Mutating a nanobody against mitochondrial inner membrane protease subunit 2

The target, mitochondrial inner membrane protease subunit 2 from Rhabditida, possibly one domain of it: MLRFAVRLTSGICVAVTAFDMIGHPAVVTGASMTPTLEGSDARWWHRDMVWLTPRRSRLPNVGDIITFVSPREPEKIHIKRVKALEGDIVKPRHRDELMLVPKGCCWMESDNPENAYDSNVYGPVSIGLMKSRATHIIWPPSRWKHL

The starting binder, a nanobody numbered sequentially along its chain: EVQLLESGGGLVQAGDSLRLSCAASGRTSSLLAMGWFRQAPGKEREFVAAINLLPGWTYYADSVKGRFTISRDNAKNTVYLQMNSLKPEDTAIYYCAAMEPPDNVDFFSESNYNYWGQGTQVTVSS

Predicted complex (target, then binder):
Amino acid sequence: MLRFAVRLTSGICVAVTAFDMIGHPAVVTGASMTPTLEGSDARWWHRDMVWLTPRRSRLPNVGDIITFVSPREPEKIHIKRVKALEGDIVKPRHRDELMLVPKGCCWMESDNPENAYDSNVYGPVSIGLMKSRATHIIWPPSRWKHL
Amino acid sequence: EVQLLESGGGLVQAGDSLRLSCAASGRTSSLLAMGWFRQAPGKEREFVAAINLLPGWTYYADSVKGRFTISRDNAKNTVYLQMNSLKPEDTAIYYCAAMEPPDNVDFFSESNYNYWGQGTQVTVSS
């Protein structure tokens, strides 16, 4: 019994580690990526579910949808689209001045123009805060797509 | 809860300068921005200036651009409004306001500001 329990426990740990390395599903919450991602319905089973790959060694590209630690609230995770990379010139919404995206940062924006709590508010996001890239909508089946 | 305390108002001559202070206390770590609004007698309250606390970006009403400067002291949770080249039309009650992160941020809209001070009178004589 003890040897079997140790083997089962070890197998569960290996499986959990493999999911952490390959990726995992996540339910979209909020309206910031509408209409690309639907997450505002109060009934969580009506929201989009995405596949998140946690590989940080891959450099971000414009158009990627990335989860990252909120610069303002370290316990919160945001999901936004990469709109600009280091060295690019951006014009933040609500400002007349252009700015250069610093080295090691990306400019992250919501797809929903009515929900713009993004780099237009908190500035460029360090690559060090980034956690995962959303690769697919995997649920509901009618909305399945590569992102 | 956040409480805001304005200070530095008073009576000055046209062309003079005045510096307002707004000290924030309470749960200030939740704030996105702080700013100033003003209300002249018989008029609606209008936006003056705001500072986005994390990146330090500043925003100004066109009527005060180039004359007023908003700044902050993070160590004291205090925001300053340096008002230069004051005009009689700047006469108003100046209110400090603070914003928590809303779903859609508009620094110019008073409806986005959650906390308000009691106001300080600024009077500019001809």

The site was mostly loops, including target P71 and R72, P92 to D96 and P113 to Y117, together with helical S119 to Y122 and the strand residues M99 and W107. All three of the nanobody's binding loops, CDR1 to CDR3, reached it. Every structure and outcome here was a model's prediction, and none was checked by experiment.

Each mutant was built on the current lead, initially the starting binder, and compared with it. Residues belong to the binder unless marked as the target's.

The first mutant was V105P+F107I, in CDR3. V105 lay against target V121 and made a backbone hydrogen bond to target H94, while F107 grazed target V121. The mutant was predicted to rank alongside the lead, which was retained. P105 lost the hydrogen bond but touched target Y117 as well as V121, and I107 had no lasting contact. Added packing may have offset the lost bond.

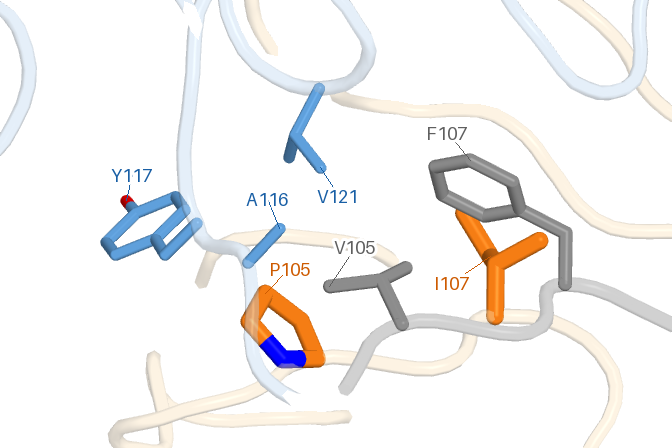
V105P+F107I near target A116, Y117 and V121, with old side chains gray, new ones orange and target residues blue. Only one of the repeated predictions is pictured each time, with dashes for its possible hydrogen bonds; the text counts only contacts that most of the models share.

In L31F+P55V, the backbone of CDR1's L31 had hydrogen-bonded to target R72, and CDR2's P55 had rested on target Y122. The pair appeared to improve predicted binding and became the current lead. F31 and V55 made the same contacts as their predecessors, so these explained neither the gain nor which mutation supplied it.

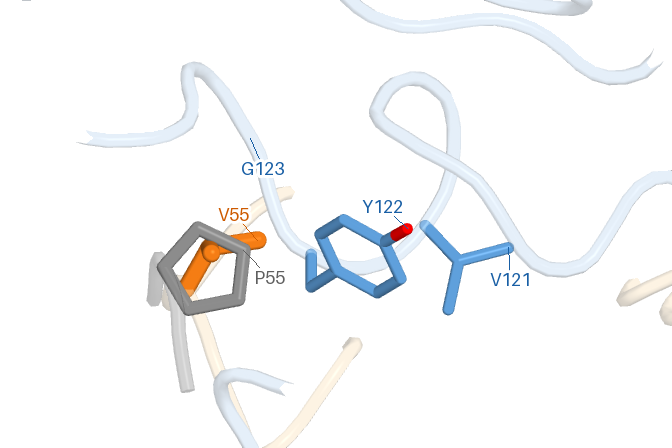
P55V beside target V121, Y122 and G123.

W57F+F108Y altered two aromatics. W57 in CDR2 spanned target P92, R95, M99, W107 and G123, and F108 in CDR3 leaned on target H94. The computed verdict on binding was much worse, and the model could not place the binder reliably. Phenylalanine may have been too small to cover tryptophan's broad patch, though F108Y could have contributed.

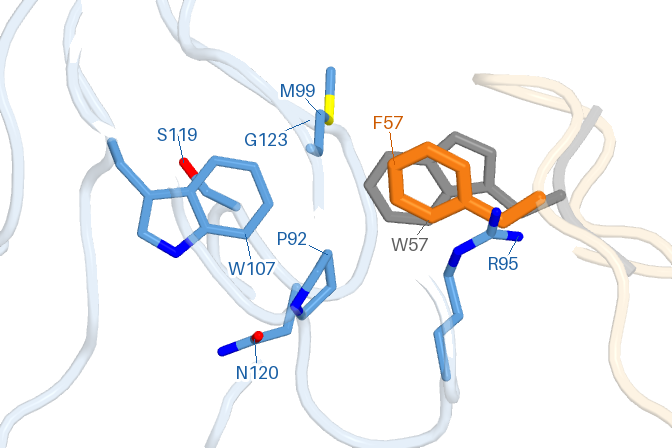
W57F among target P92, R95, M99, W107 and G123.

L54E+W57H changed the same tryptophan along with CDR2's L54, which lay against target R72 and Y122. This mutant was predicted to rank far below the lead. No dependable binding arrangement emerged. Both mutations exchanged hydrophobic bulk for polarity, which probably suited these packing positions poorly.

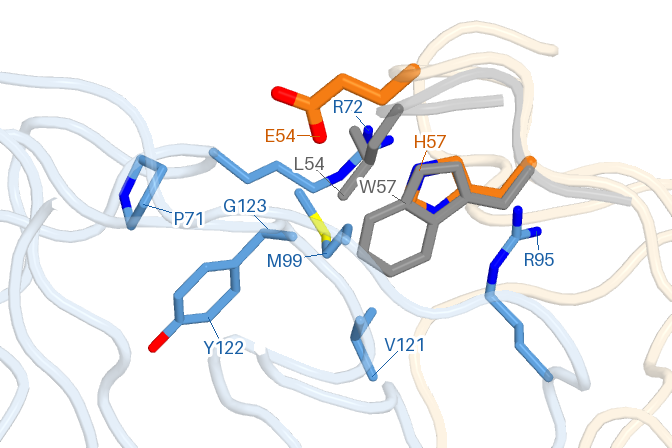
L54E+W57H overlaid on the lead's pose, near target R72, R95, M99 and Y122.

N104D+F108Y involved CDR3's N104, which touched target E114, and F108, against target H94. The mutations appeared to impair predicted binding. D104 stayed against target E114, and Y108 added a hydrogen bond to the backbone of target H94. Repulsion between the neighbouring carboxylates may have outweighed that bond.

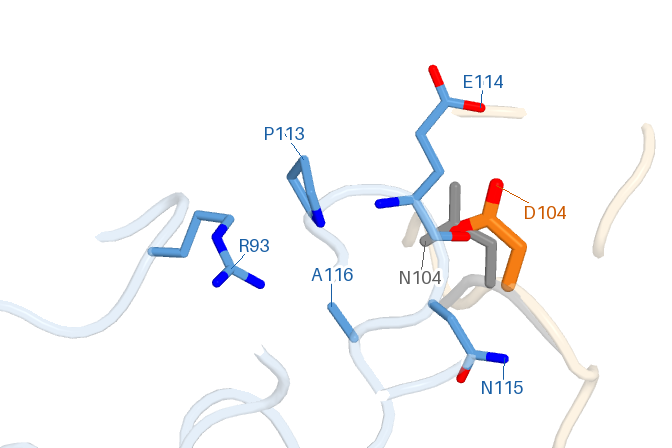
N104D near target P113, E114 and N115.

L54R+V105T replaced the leucine against target R72 and Y122 and the valine against target V121. Modelled binding worsened sharply, and the binder's position became uncertain. R54 would have brought positive charge toward target R72, and T105 a hydroxyl toward a hydrocarbon surface; either could have been costly.

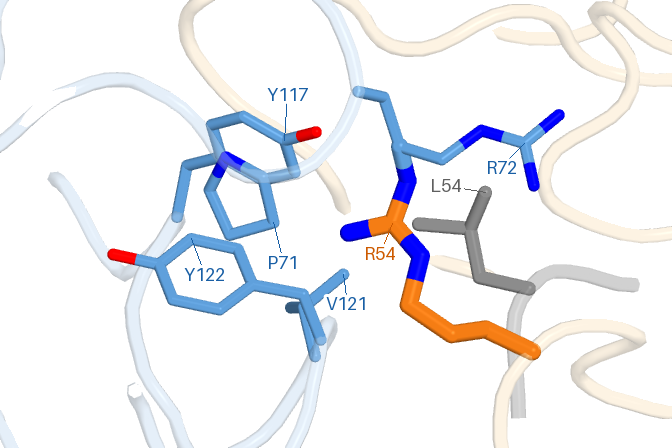
L54R near target P71, R72 and Y122.

L54D+F107T changed that leucine again, along with the phenylalanine that brushed target V121. The binder was expected to rank far below the lead. D54 formed a salt bridge with target R72 but lost target Y122, T107 made no stable contact, and P101 in CDR3 gained one with target R72. Pairing charges apparently could not make up for lost hydrophobic surface.

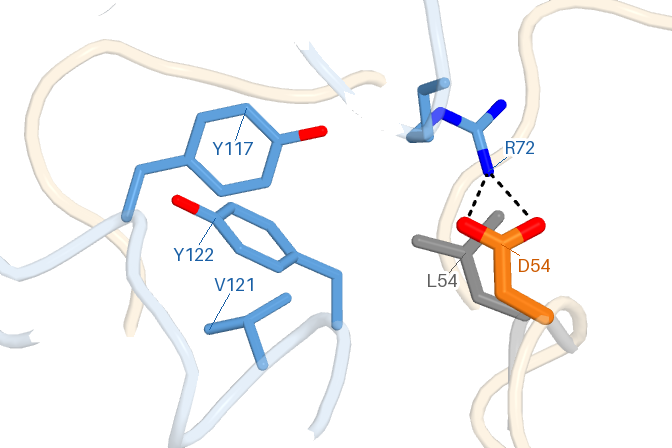
L54D with target R72, Y117, V121 and Y122.

In L32W+Y59Q, CDR1's L32 had packed against target V121, and CDR2's Y59 against target H94 and R95. The pair appeared to impair predicted binding severely, leaving no trustworthy complex. Tryptophan may have crowded target V121, while glutamine lacked the flat ring that had supported the other contacts.

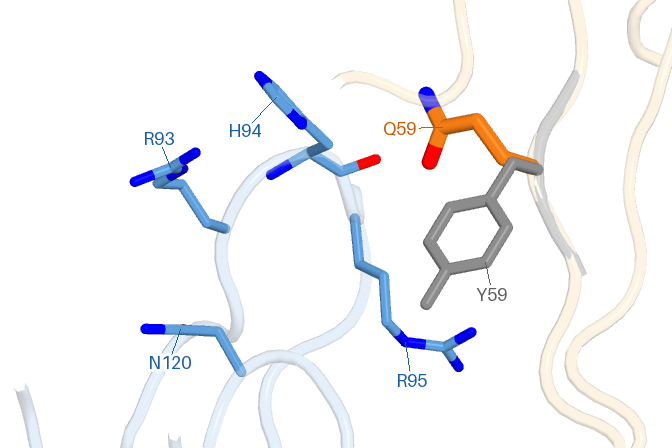
Y59Q overlaid on the lead's pose, beside target R93, H94 and R95.

S29T+N52D combined a CDR1 serine that skimmed target R72 with a CDR2 asparagine hydrogen-bonded to the backbone of target V121. The computed verdict was far weaker binding, with no well-defined placement. Asparagine can donate a hydrogen bond to a backbone carbonyl and charged aspartate cannot, a plausible source of the loss.

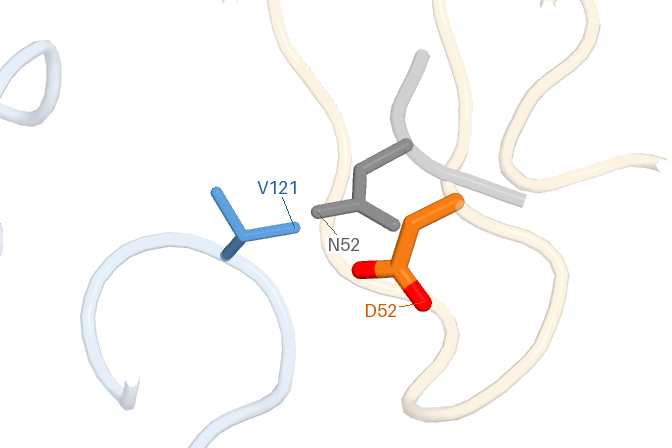
N52D beside target V121.

L54F+F108L exchanged the leucine against target R72 and Y122 and the phenylalanine against target H94. The mutant was predicted to rank above the current lead and replaced it. F54 reached target P71 as well as R72 and Y122, and L108 kept its contact. L32 and P101 now touched target R72, and F107 settled against target V121. The larger ring at 54 probably filled its site better, although its effect was not separated from that of F108L.

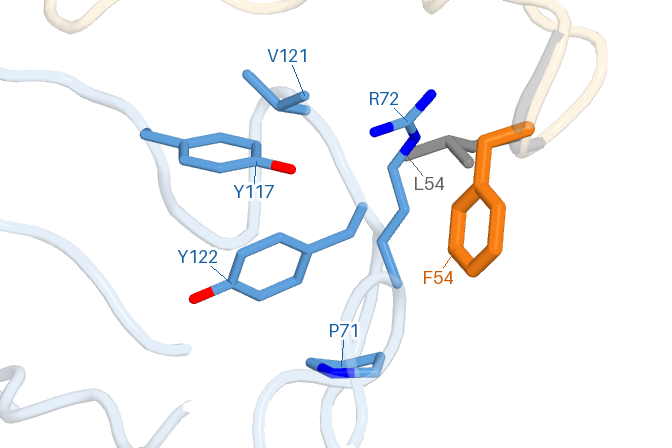
L54F against target P71, R72 and Y122.

In F31W+Y59N, F31 had bonded to target R72 through its backbone, and Y59 had lain along target H94 and R95. These mutations appeared to weaken modelled binding. W31 kept its bond, and N59 traded the packing for a hydrogen bond to the backbone of target H94. T58 lost its backbone bond to target R95, P101 left target R72, and F107 shifted from target V121 to H94. Removing the tyrosine ring may have unsettled the interface.

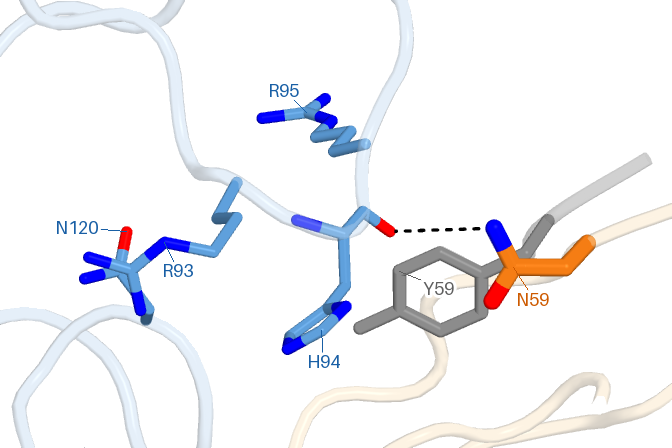
Y59N near target R93, H94 and R95.

W57Q+D103S changed the tryptophan, whose patch now included target N120, and a CDR3 aspartate that only brushed target N115, A116 and Y117. Predicted binding worsened greatly, and no convincing complex was found. Since D103 touched so little, losing the large ring was the likelier cause, in keeping with both earlier replacements of W57.

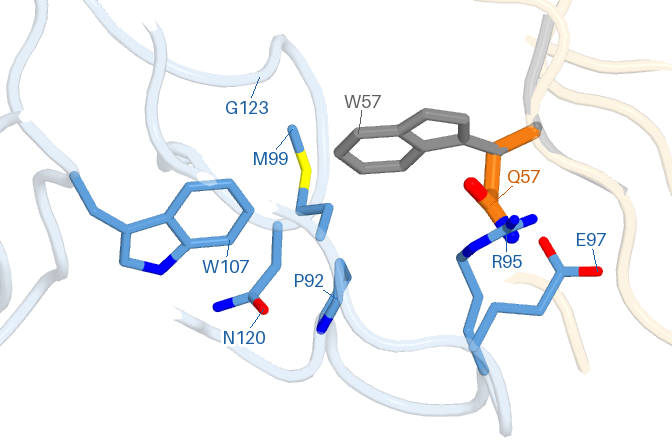
W57Q overlaid on the lead's pose, among target P92, R95, M99, W107 and N120.

P101Q+N104M altered the proline against target R72 and the asparagine against target E114. The binder was expected to rank level with the lead, which stayed in place. Q101 made no persistent contact, while M104 still touched target E114. The proline's contact thus seemed dispensable, and position 104 tolerant of another uncharged residue.

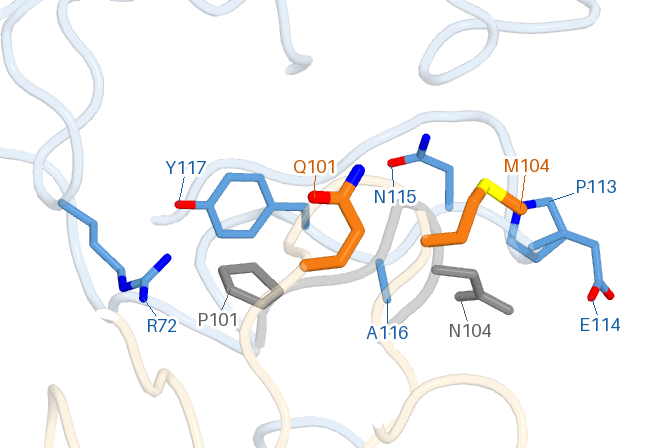
P101Q+N104M near target R72, E114 and Y117.

N52D+D106L changed the asparagine bonded to the backbone of target V121 and a CDR3 aspartate at the fringe of target H94. The pair appeared to impair computed binding severely, and the binder could not be positioned with confidence. N52D had now fared badly with two different peripheral partners, strengthening the inference that the amide mattered.

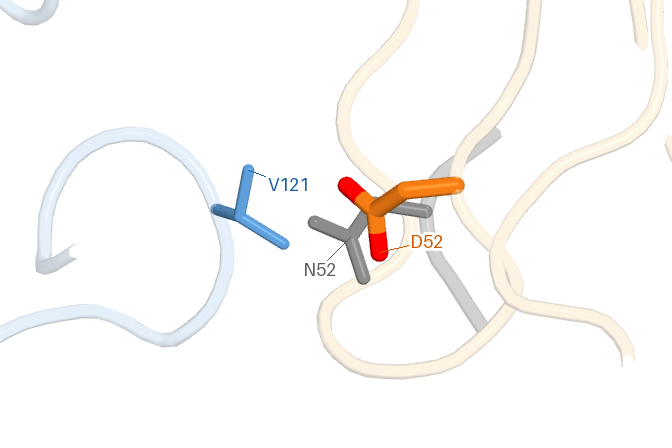
N52D next to target V121.

L32Q+F54Q replaced the leucine touching target R72 and V121 and the phenylalanine touching target P71, R72 and Y122. The predicted verdict was weaker binding. Q32 retained only target V121, and Q54 only target Y122. Flexible, polar glutamines probably enclosed the hydrocarbon stem of target R72 less well.

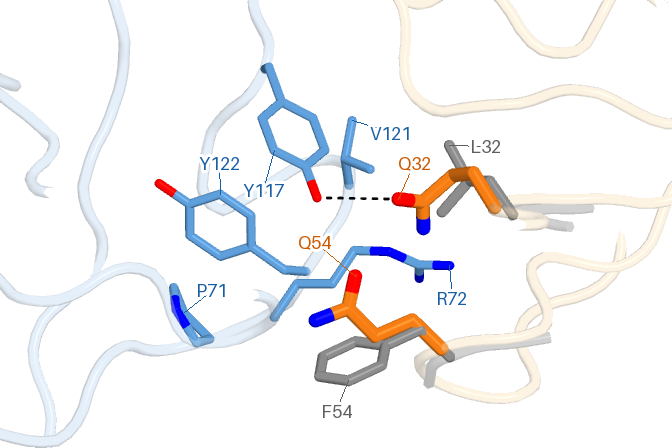
L32Q+F54Q near target P71, R72, V121 and Y122.

F54L+F107Y restored leucine in place of the ring against target P71, R72 and Y122, and added a hydroxyl to the ring against target V121. The mutant was predicted to rank far below the lead. L54 touched only target R72, and Y107 held no regular contact. Backbone bonds from S30 to target R72 and from T58 to target R95 vanished, as did L32's packing on target R72. Less bulk at 54 and more polarity at 107 may together have loosened the fit.

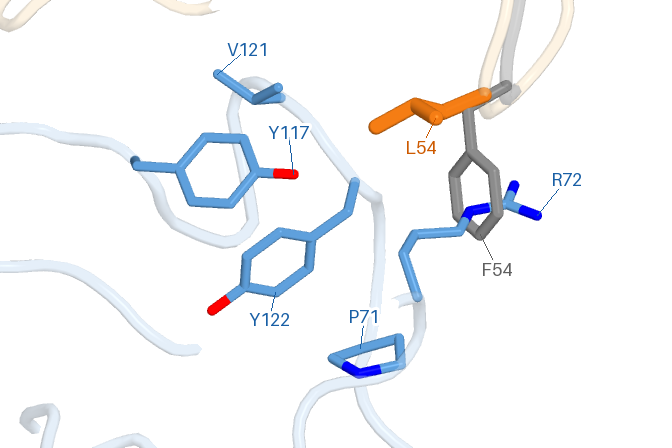
F54L near target P71, R72 and Y122.

P101G+F107R removed the proline against target R72 and the phenylalanine against target V121. The mutations appeared to reduce modelled binding drastically, with no reliable docking. Because P101Q had been tolerated, the lost proline contact seemed an insufficient explanation. Glycine may have made CDR3 too flexible, or arginine may have been ill suited to the nonpolar target V121.

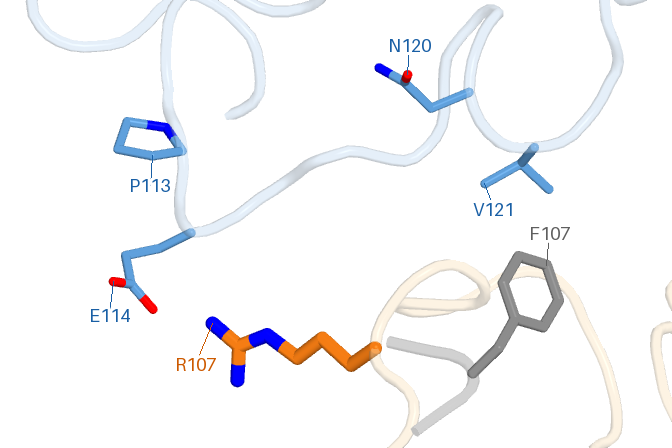
F107R overlaid on the lead's pose, near target E114, N120 and V121.

The best design carried L31F+P55V+L54F+F108L. It was predicted to bind far better than the starting nanobody, with moderate confidence in its interface.

Its sequence was: EVQLLESGGGLVQAGDSLRLSCAASGRTSSFLAMGWFRQAPGKEREFVAAINLFVGWTYYADSVKGRFTISRDNAKNTVYLQMNSLKPEDTAIYYCAAMEPPDNVDFLSESNYNYWGQGTQVTVSS

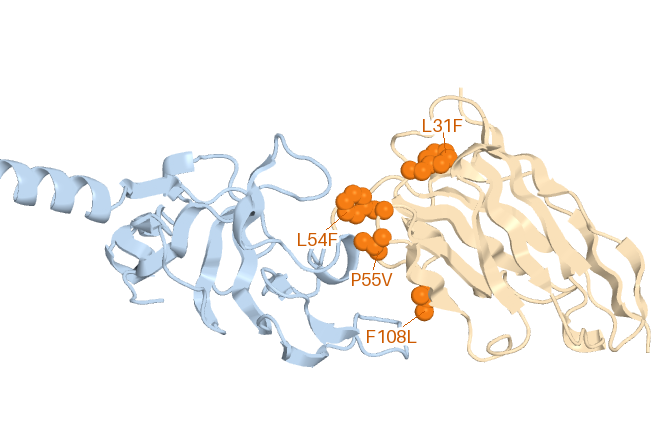
The final complex, with the target pale blue, the binder pale orange and side chains differing from the start as orange spheres.

Overall, the predictions favored broad, largely hydrophobic packing centred on CDR2, although paired mutations left every single-position preference an inference. They favored tryptophan at 57 over the patch around target P92, R95 and M99, phenylalanine at 54 against target P71, R72 and Y122, and tyrosine at 59 along target H94 and R95. Target V121 was best served by asparagine at 52 for its backbone and nonpolar residues at 32, 105 and 107 for its side chain. F31, V55 and L108 accompanied the gains, while 101 and 104 allowed some variation.

The predictions disfavored smaller residues at 57 or 59, charged or polar residues at 54, tryptophan or glutamine at 32, aspartate at 52 or 104, and hydroxyl-bearing or charged residues at 107. A new salt bridge or hydrogen bond was no guarantee of better predicted binding, particularly when it displaced existing packing.